# Mutating a helical minibinder against a bacterial N-acetylmuramoyl-L-alanine amidase

The binder covers a loop-rich surface of a bacterial N-acetylmuramoyl-L-alanine amidase, where arginines surround a small hydrophobic patch.

Target sequence: MESSKDEYLPREIKLLVIHCSATRCNGSFPVERLRECHLQRGFRDIGYHFYITRDGVLHHCRPVSEIGAHVRGFNRHSIGICYEGGLDENGKPADTRTTAQRFALLDLLTILKHQYPEAQIAGHYQLSATIHKACPCYDPRKEYSGL

Starting binder: VSEEDEYDRLYDRGYDEARRLAGGSPARVLAFFDQLDAEAETMTVEQFEAALQAFIDELRAEQ

The first helix of the 63-residue binder crosses target Phe43, Ile67 and Ala69, while the second lies against the target loop running from Arg72 to His77. All structures and effects on binding are computational predictions, not measurements. Each candidate is built from and compared with the incumbent, the best design so far.

## Tyr7Glu + Arg13Ser

In the first helix, Tyr7 rests against target Arg72, while Arg13 has no steady partner. For binding, this pair of mutations is predicted to be detrimental. No reliable pose emerges, so contacts cannot explain the loss.

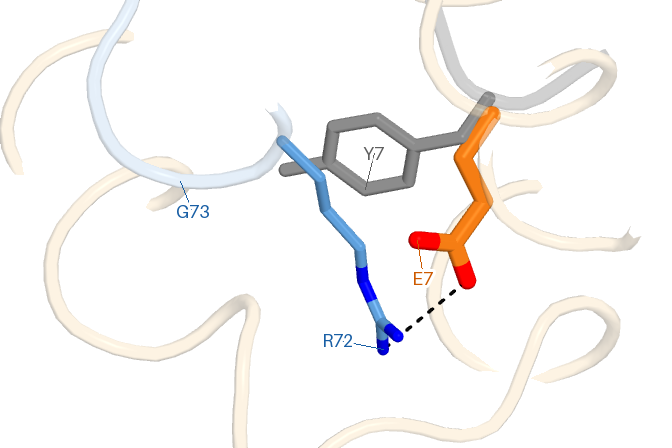
Tyr7Glu near target Arg72 and Gly73, with the old side chain gray, the new one orange and target residues blue. Each close-up shows one of several predicted models, with close polar atoms joined by dashes; the discussion ignores those that don't recur across predictions.

## Tyr7Trp + Leu36Ile

Tyr7 again starts against target Arg72, and Leu36, in the second helix, makes no steady target contact. Once both mutations are in the sequence, predicted affinity is much higher, and the candidate becomes the incumbent. Trp7 still meets Arg72 and Ile36 gains no partner, so the larger ring plausibly stacks better on the arginine, although neither mutation is isolated.

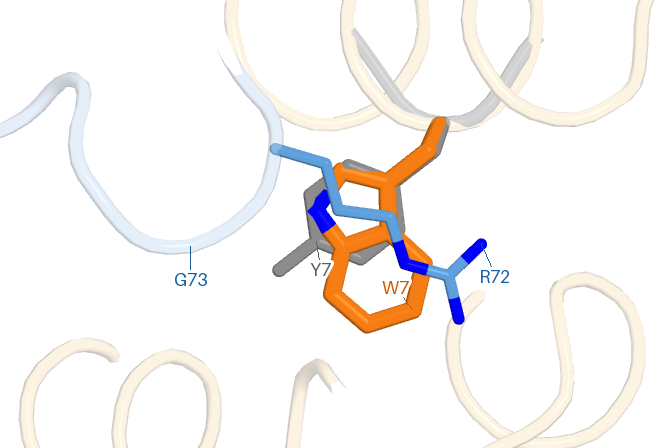
Tyr7Trp near target Arg72 and Gly73.

## Asp37Leu + Glu41Tyr

In the second helix, Asp37 forms a salt bridge with target Arg76 and Glu41 hydrogen-bonds to target Ser128. Incorporating these mutations is expected to reduce affinity. Leu37 lies against target Gly73 and Arg76, and Tyr41 reaches target Phe74 and the Arg72 backbone. These contacts apparently do not repay removing two acids from beside a basic surface.

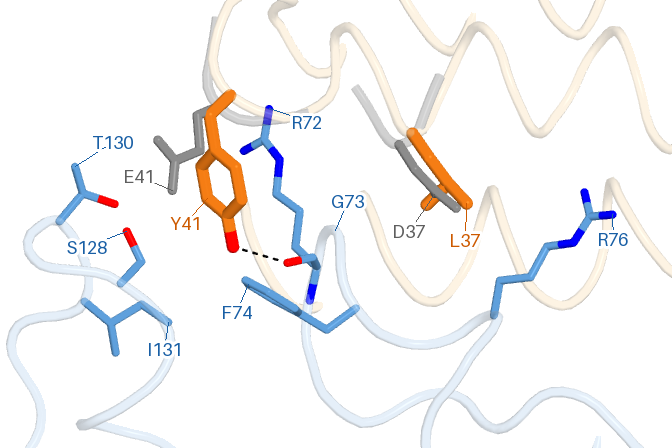
Asp37Leu and Glu41Tyr with target Arg72, Phe74, Arg76 and Ser128.

## Arg9Gln + Pro26Leu

Arg9 in the first helix touches target Gly42, while Pro26, early in the second, has no steady partner. With these mutations in place, the binder is predicted to underperform the incumbent badly. Gln9 hydrogen-bonds to the target Arg41 backbone, binder Asp5 stops packing there, and Leu26 grazes target Glu7 and Tyr8. These shifts do not readily explain so large a loss.

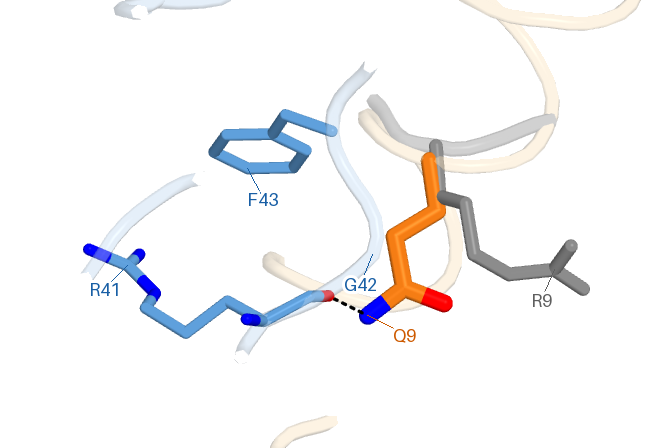
Arg9Gln beside target Arg41, Gly42 and Phe43.

## Trp7Tyr + Thr44Ser

Trp7 lies on target Arg72, which the binder's loop residue Thr44 only brushes. Following these mutations, the modelled complex is far less stable. Both contacts persist, and since Ile36 remains, the result suggests that tryptophan supplied the earlier gain.

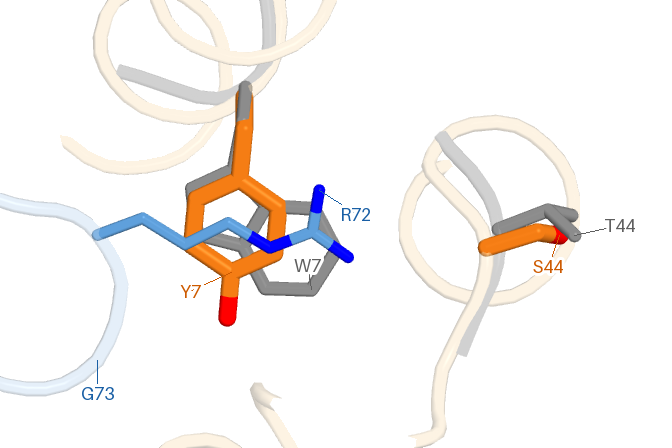
Trp7Tyr and Thr44Ser near target Arg72 and Gly73.

## Arg9Leu + Tyr15Leu

Along the first helix, Arg9 contacts target Gly42 and Tyr15 contacts target Ile67. The computed effect on binding is roughly neutral, and the incumbent stays. Both leucines keep these partners, and Leu9 adds target Phe43. That gain may offset losses elsewhere, including binder Tyr11's contact with Ile67.

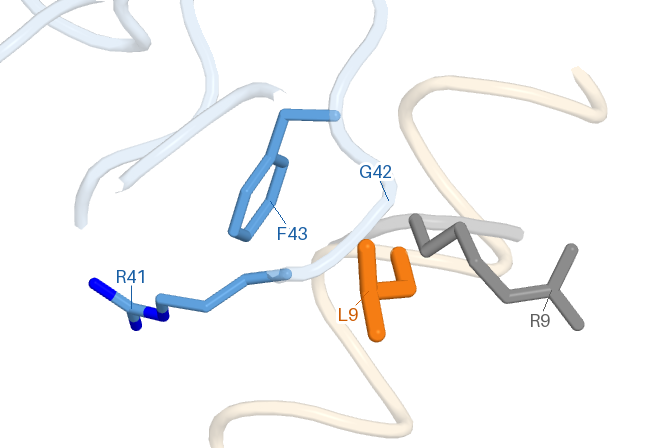
Arg9Leu beside target Arg41, Gly42 and Phe43.

## Trp7Tyr + Asp34Glu

Trp7 covers target Arg72, and Asp34 in the second helix pairs with the charge of target Arg76. With both mutations made, predicted affinity is much lower. Tyr7 retains Arg72, but the longer Glu34 loses the salt bridge. The smaller ring and displaced charge may both contribute.

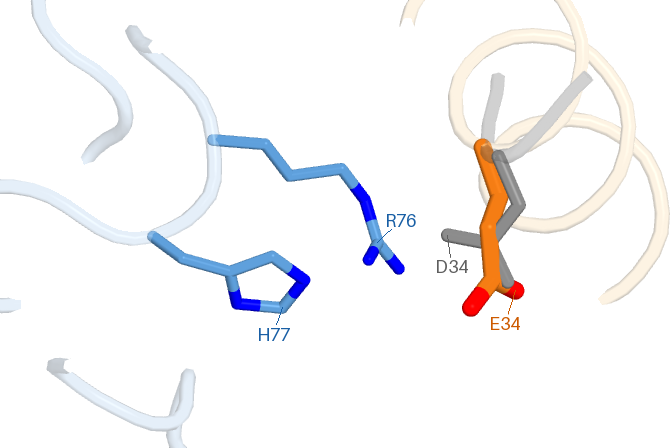
Asp34Glu near target Arg76 and His77.

## Pro26Leu + Leu30Tyr

Pro26 lacks a steady contact, while Leu30, a turn further along, leans on target Arg76. Incorporating the pair is predicted to boost affinity, and both mutations are carried forward. Leu26 just reaches target Asp6, and Tyr30 keeps the Arg76 packing while adding a hydrogen bond involving backbone. That bond may help, though the mutations are not separated.

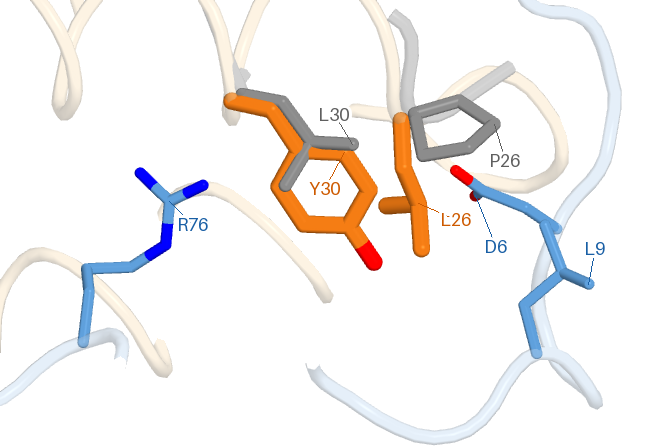
Pro26Leu and Leu30Tyr with target Asp6, Leu9 and Arg76.

## Tyr11Gln + Thr44Gln

Tyr11 in the first helix sits against target Ile67, and Thr44 skims target Arg72. Carrying both glutamines, the binder is expected to underperform the incumbent. Gln11 hydrogen-bonds to target Asn75 and the Gly68 backbone, while Gln44 has no steady contact. The new bonds, which compete with water, may be worth less than the lost hydrophobic packing.

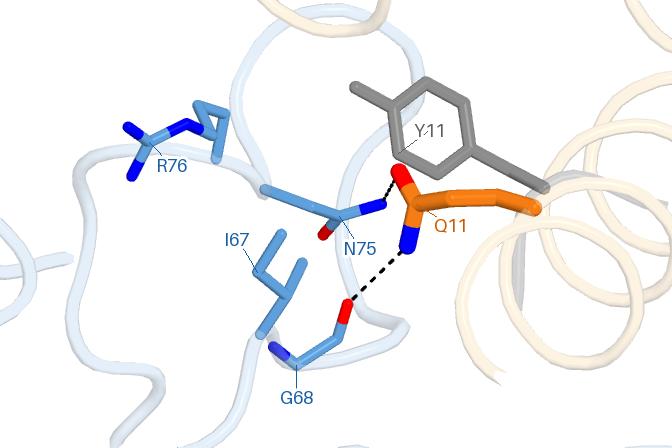
Tyr11Gln among target Ile67, Gly68, Asn75 and Arg76.

## Glu4Asp + Asp37Tyr

Glu4, early in the first helix, forms a salt bridge with target Arg72, and Asp37 now only grazes target Gly73 and Arg76. After these mutations, the computed complex is much less stable. The binder cannot be placed with confidence, so the shorter acid and the bulky ring remain only suspects.

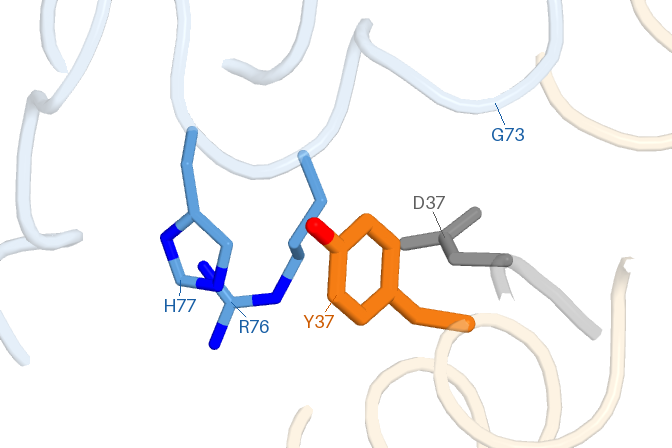
Asp37Tyr near target Gly73, Arg76 and His77.

## Arg9Tyr + Phe33Leu + Asp34Glu

Arg9 meets target Gly42 and Phe43, while in the second helix Phe33 brushes target Arg76 and Asp34 forms a salt bridge with it. For binding, the trio is predicted to be strongly detrimental. Tyr9 keeps its partners, Leu33 stays marginal, and Glu34 trades the salt bridge for a hydrogen bond to target His77. Lengthening this acid is again implicated, without being isolated.

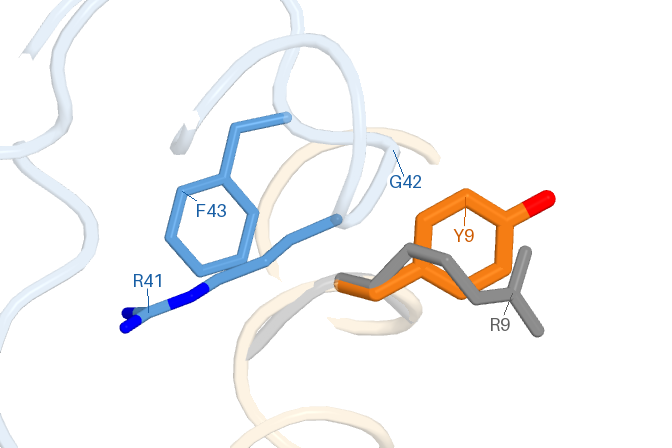
Arg9Tyr beside target Arg41, Gly42 and Phe43.

## Leu26Ile + Asp34Leu

Leu26 lightly touches target Asp6, and Asp34 pairs with target Arg76. Once both are mutated, expected affinity is far lower. Ile26 has no steady partner and Leu34 merely skims target Arg76 and His77. The missing salt bridge seems the likelier cause.

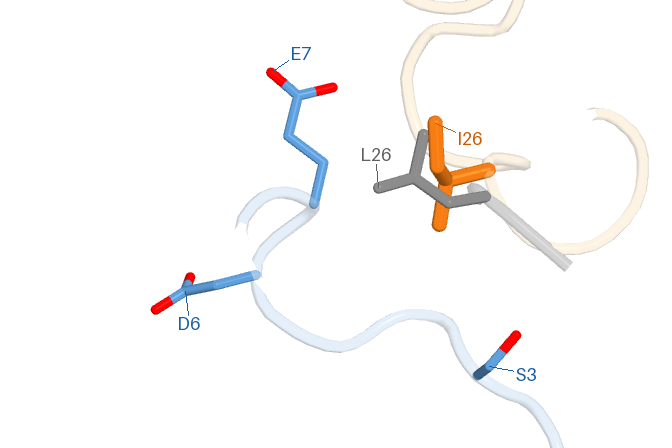
Leu26Ile near target Ser3, Asp6 and Glu7.

## Trp7Tyr + Tyr30Lys + Thr44Ser

Trp7 and, faintly, Thr44 touch target Arg72, while Tyr30 engages target Arg76. Introducing all three mutations is predicted to reduce affinity sharply. The Arg72 contacts survive, but Lys30 scarcely reaches Arg76. Repulsion between these positive charges may compound the loss of tryptophan.

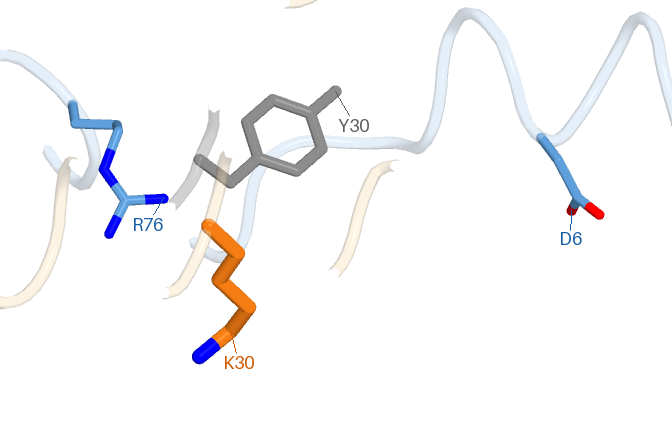
Tyr30Lys with target Asp6 and Arg76.

## Asp8Asn + Tyr30Asn + Thr44Ser

Asp8 in the first helix nestles against target Phe43 and Ala69 and hydrogen-bonds to target Asn75. Tyr30 engages target Arg76, and Thr44 grazes target Arg72. With these mutations in place, the binder is predicted to outperform the incumbent and replaces it.

Asn8 preserves the aspartate's contacts, Asn30 hydrogen-bonds to Arg76, and Ser44 remains peripheral. Binder Glu4 moves its salt bridge from target Arg72 to Lys133 and hydrogen-bonds to target His124 and the Arg72 backbone. A neutral amide may be easier to bury at position 8, but no single mutation can take the credit.

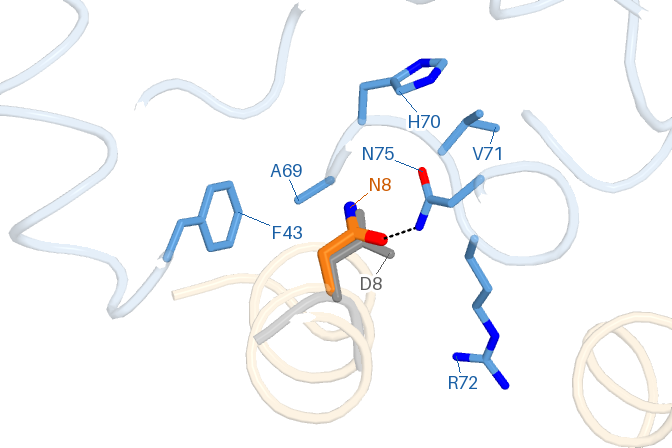
Asp8Asn among target Phe43, Ala69, Arg72 and Asn75.

## Asn8Tyr + Asn30Tyr

Asn8 and Asn30 hydrogen-bond to target Asn75 and Arg76, respectively. Following their replacement, the modelled complex is far less stable. Tyr8 spreads onto target Val71 and Arg72 but loses Asn75, Tyr30 rests on target Leu9 and Arg76, and binder Glu4 loses its new bonds. Because an earlier incumbent accommodates Tyr30, bulk at position 8 is the probable problem.

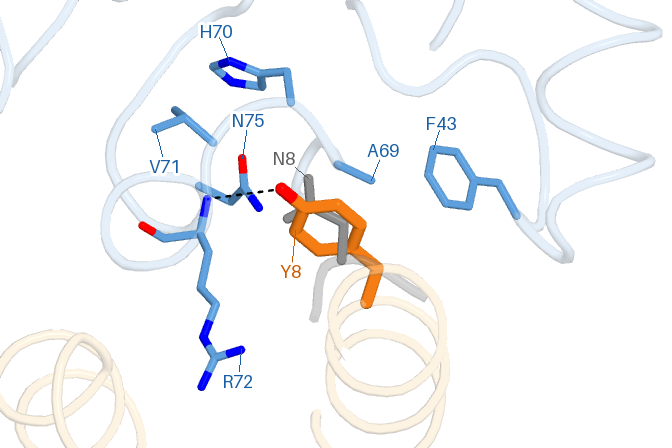
Asn8Tyr among target Phe43, Ala69, Val71, Arg72 and Asn75.

## Tyr11Pro + Ser25Tyr + Ala27Gln

Tyr11 now only brushes target Ile67, Asn75 and Arg76. Loop residue Ser25 makes a backbone hydrogen bond with target Glu7, and nearby Ala27 grazes target Ser4 and Asp6. The computed effect of these mutations on binding is severely detrimental. No dependable pose results, possibly because proline disrupts the first helix.

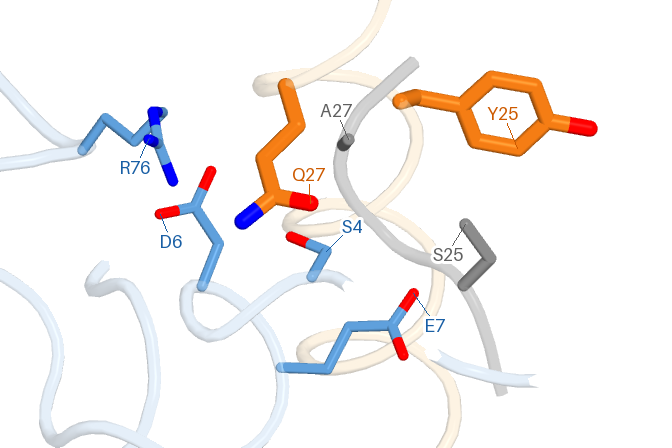
Ser25Tyr and Ala27Gln laid onto the incumbent's pose, near target Ser4, Asp6, Glu7 and Arg76.

## Trp7Tyr + Leu26Ser

Trp7 lies on target Arg72, and Leu26 now rests against target Glu7. With both mutations in the sequence, predicted affinity is lower. Tyr7 keeps Arg72, whereas Ser26 only brushes target Asp6. Both smaller side chains probably bury less surface.

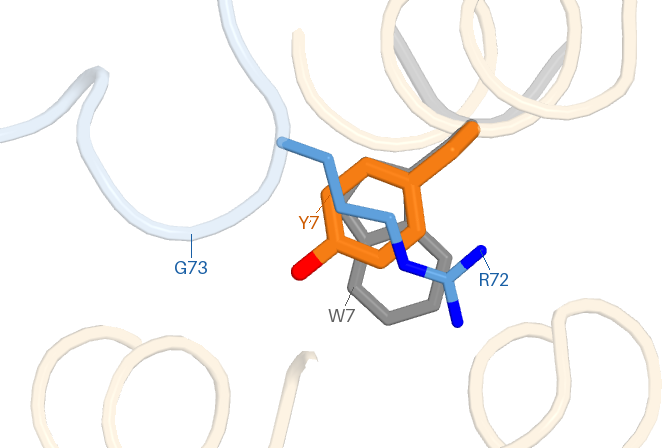
Trp7Tyr near target Arg72 and Gly73.

## The best design and what the target favors

The best design carries Tyr7Trp + Asp8Asn + Pro26Leu + Leu30Asn + Leu36Ile + Thr44Ser. Its interface is confidently modelled, and it is predicted to bind far better than the starting binder.

Final sequence: VSEEDEWNRLYDRGYDEARRLAGGSLARVNAFFDQIDAEAETMSVEQFEAALQAFIDELRAEQ

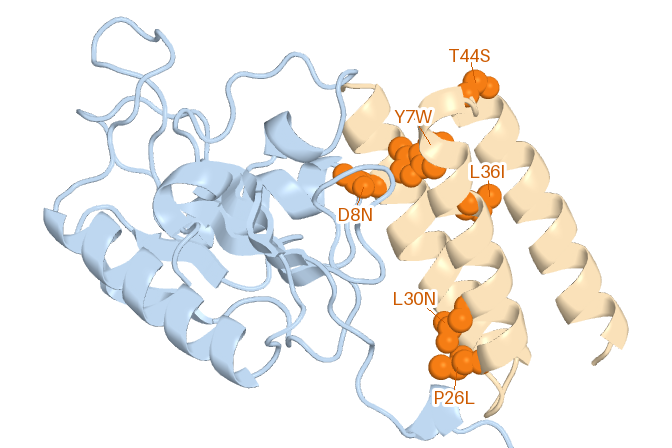
The final complex, with the target pale blue, the binder pale orange and side chains that differ from the start as orange spheres.

The predictions favor a binder that meets the target's arginines with aromatic and acidic side chains. The most consistent preferences are tryptophan at binder position 7, against target Arg72, and aspartate at 34, against target Arg76. Every candidate replacing either fares worse, although always alongside other mutations. Binder Glu4, Asp5 and Asp12 add salt bridges to target Lys133, Arg41 and the Arg44/Arg62 pair, respectively.

Binder position 8 appears to suit a compact polar residue that reaches target Asn75, and position 30 an uncharged partner for Arg76, such as asparagine or tyrosine. Leucines are tolerated together at 9 and 15. The predictions disfavor combinations that put bulk at 8, positive charge at 30 or proline in the first helix, or that strip the acids from 37 and 41, even when new contacts form.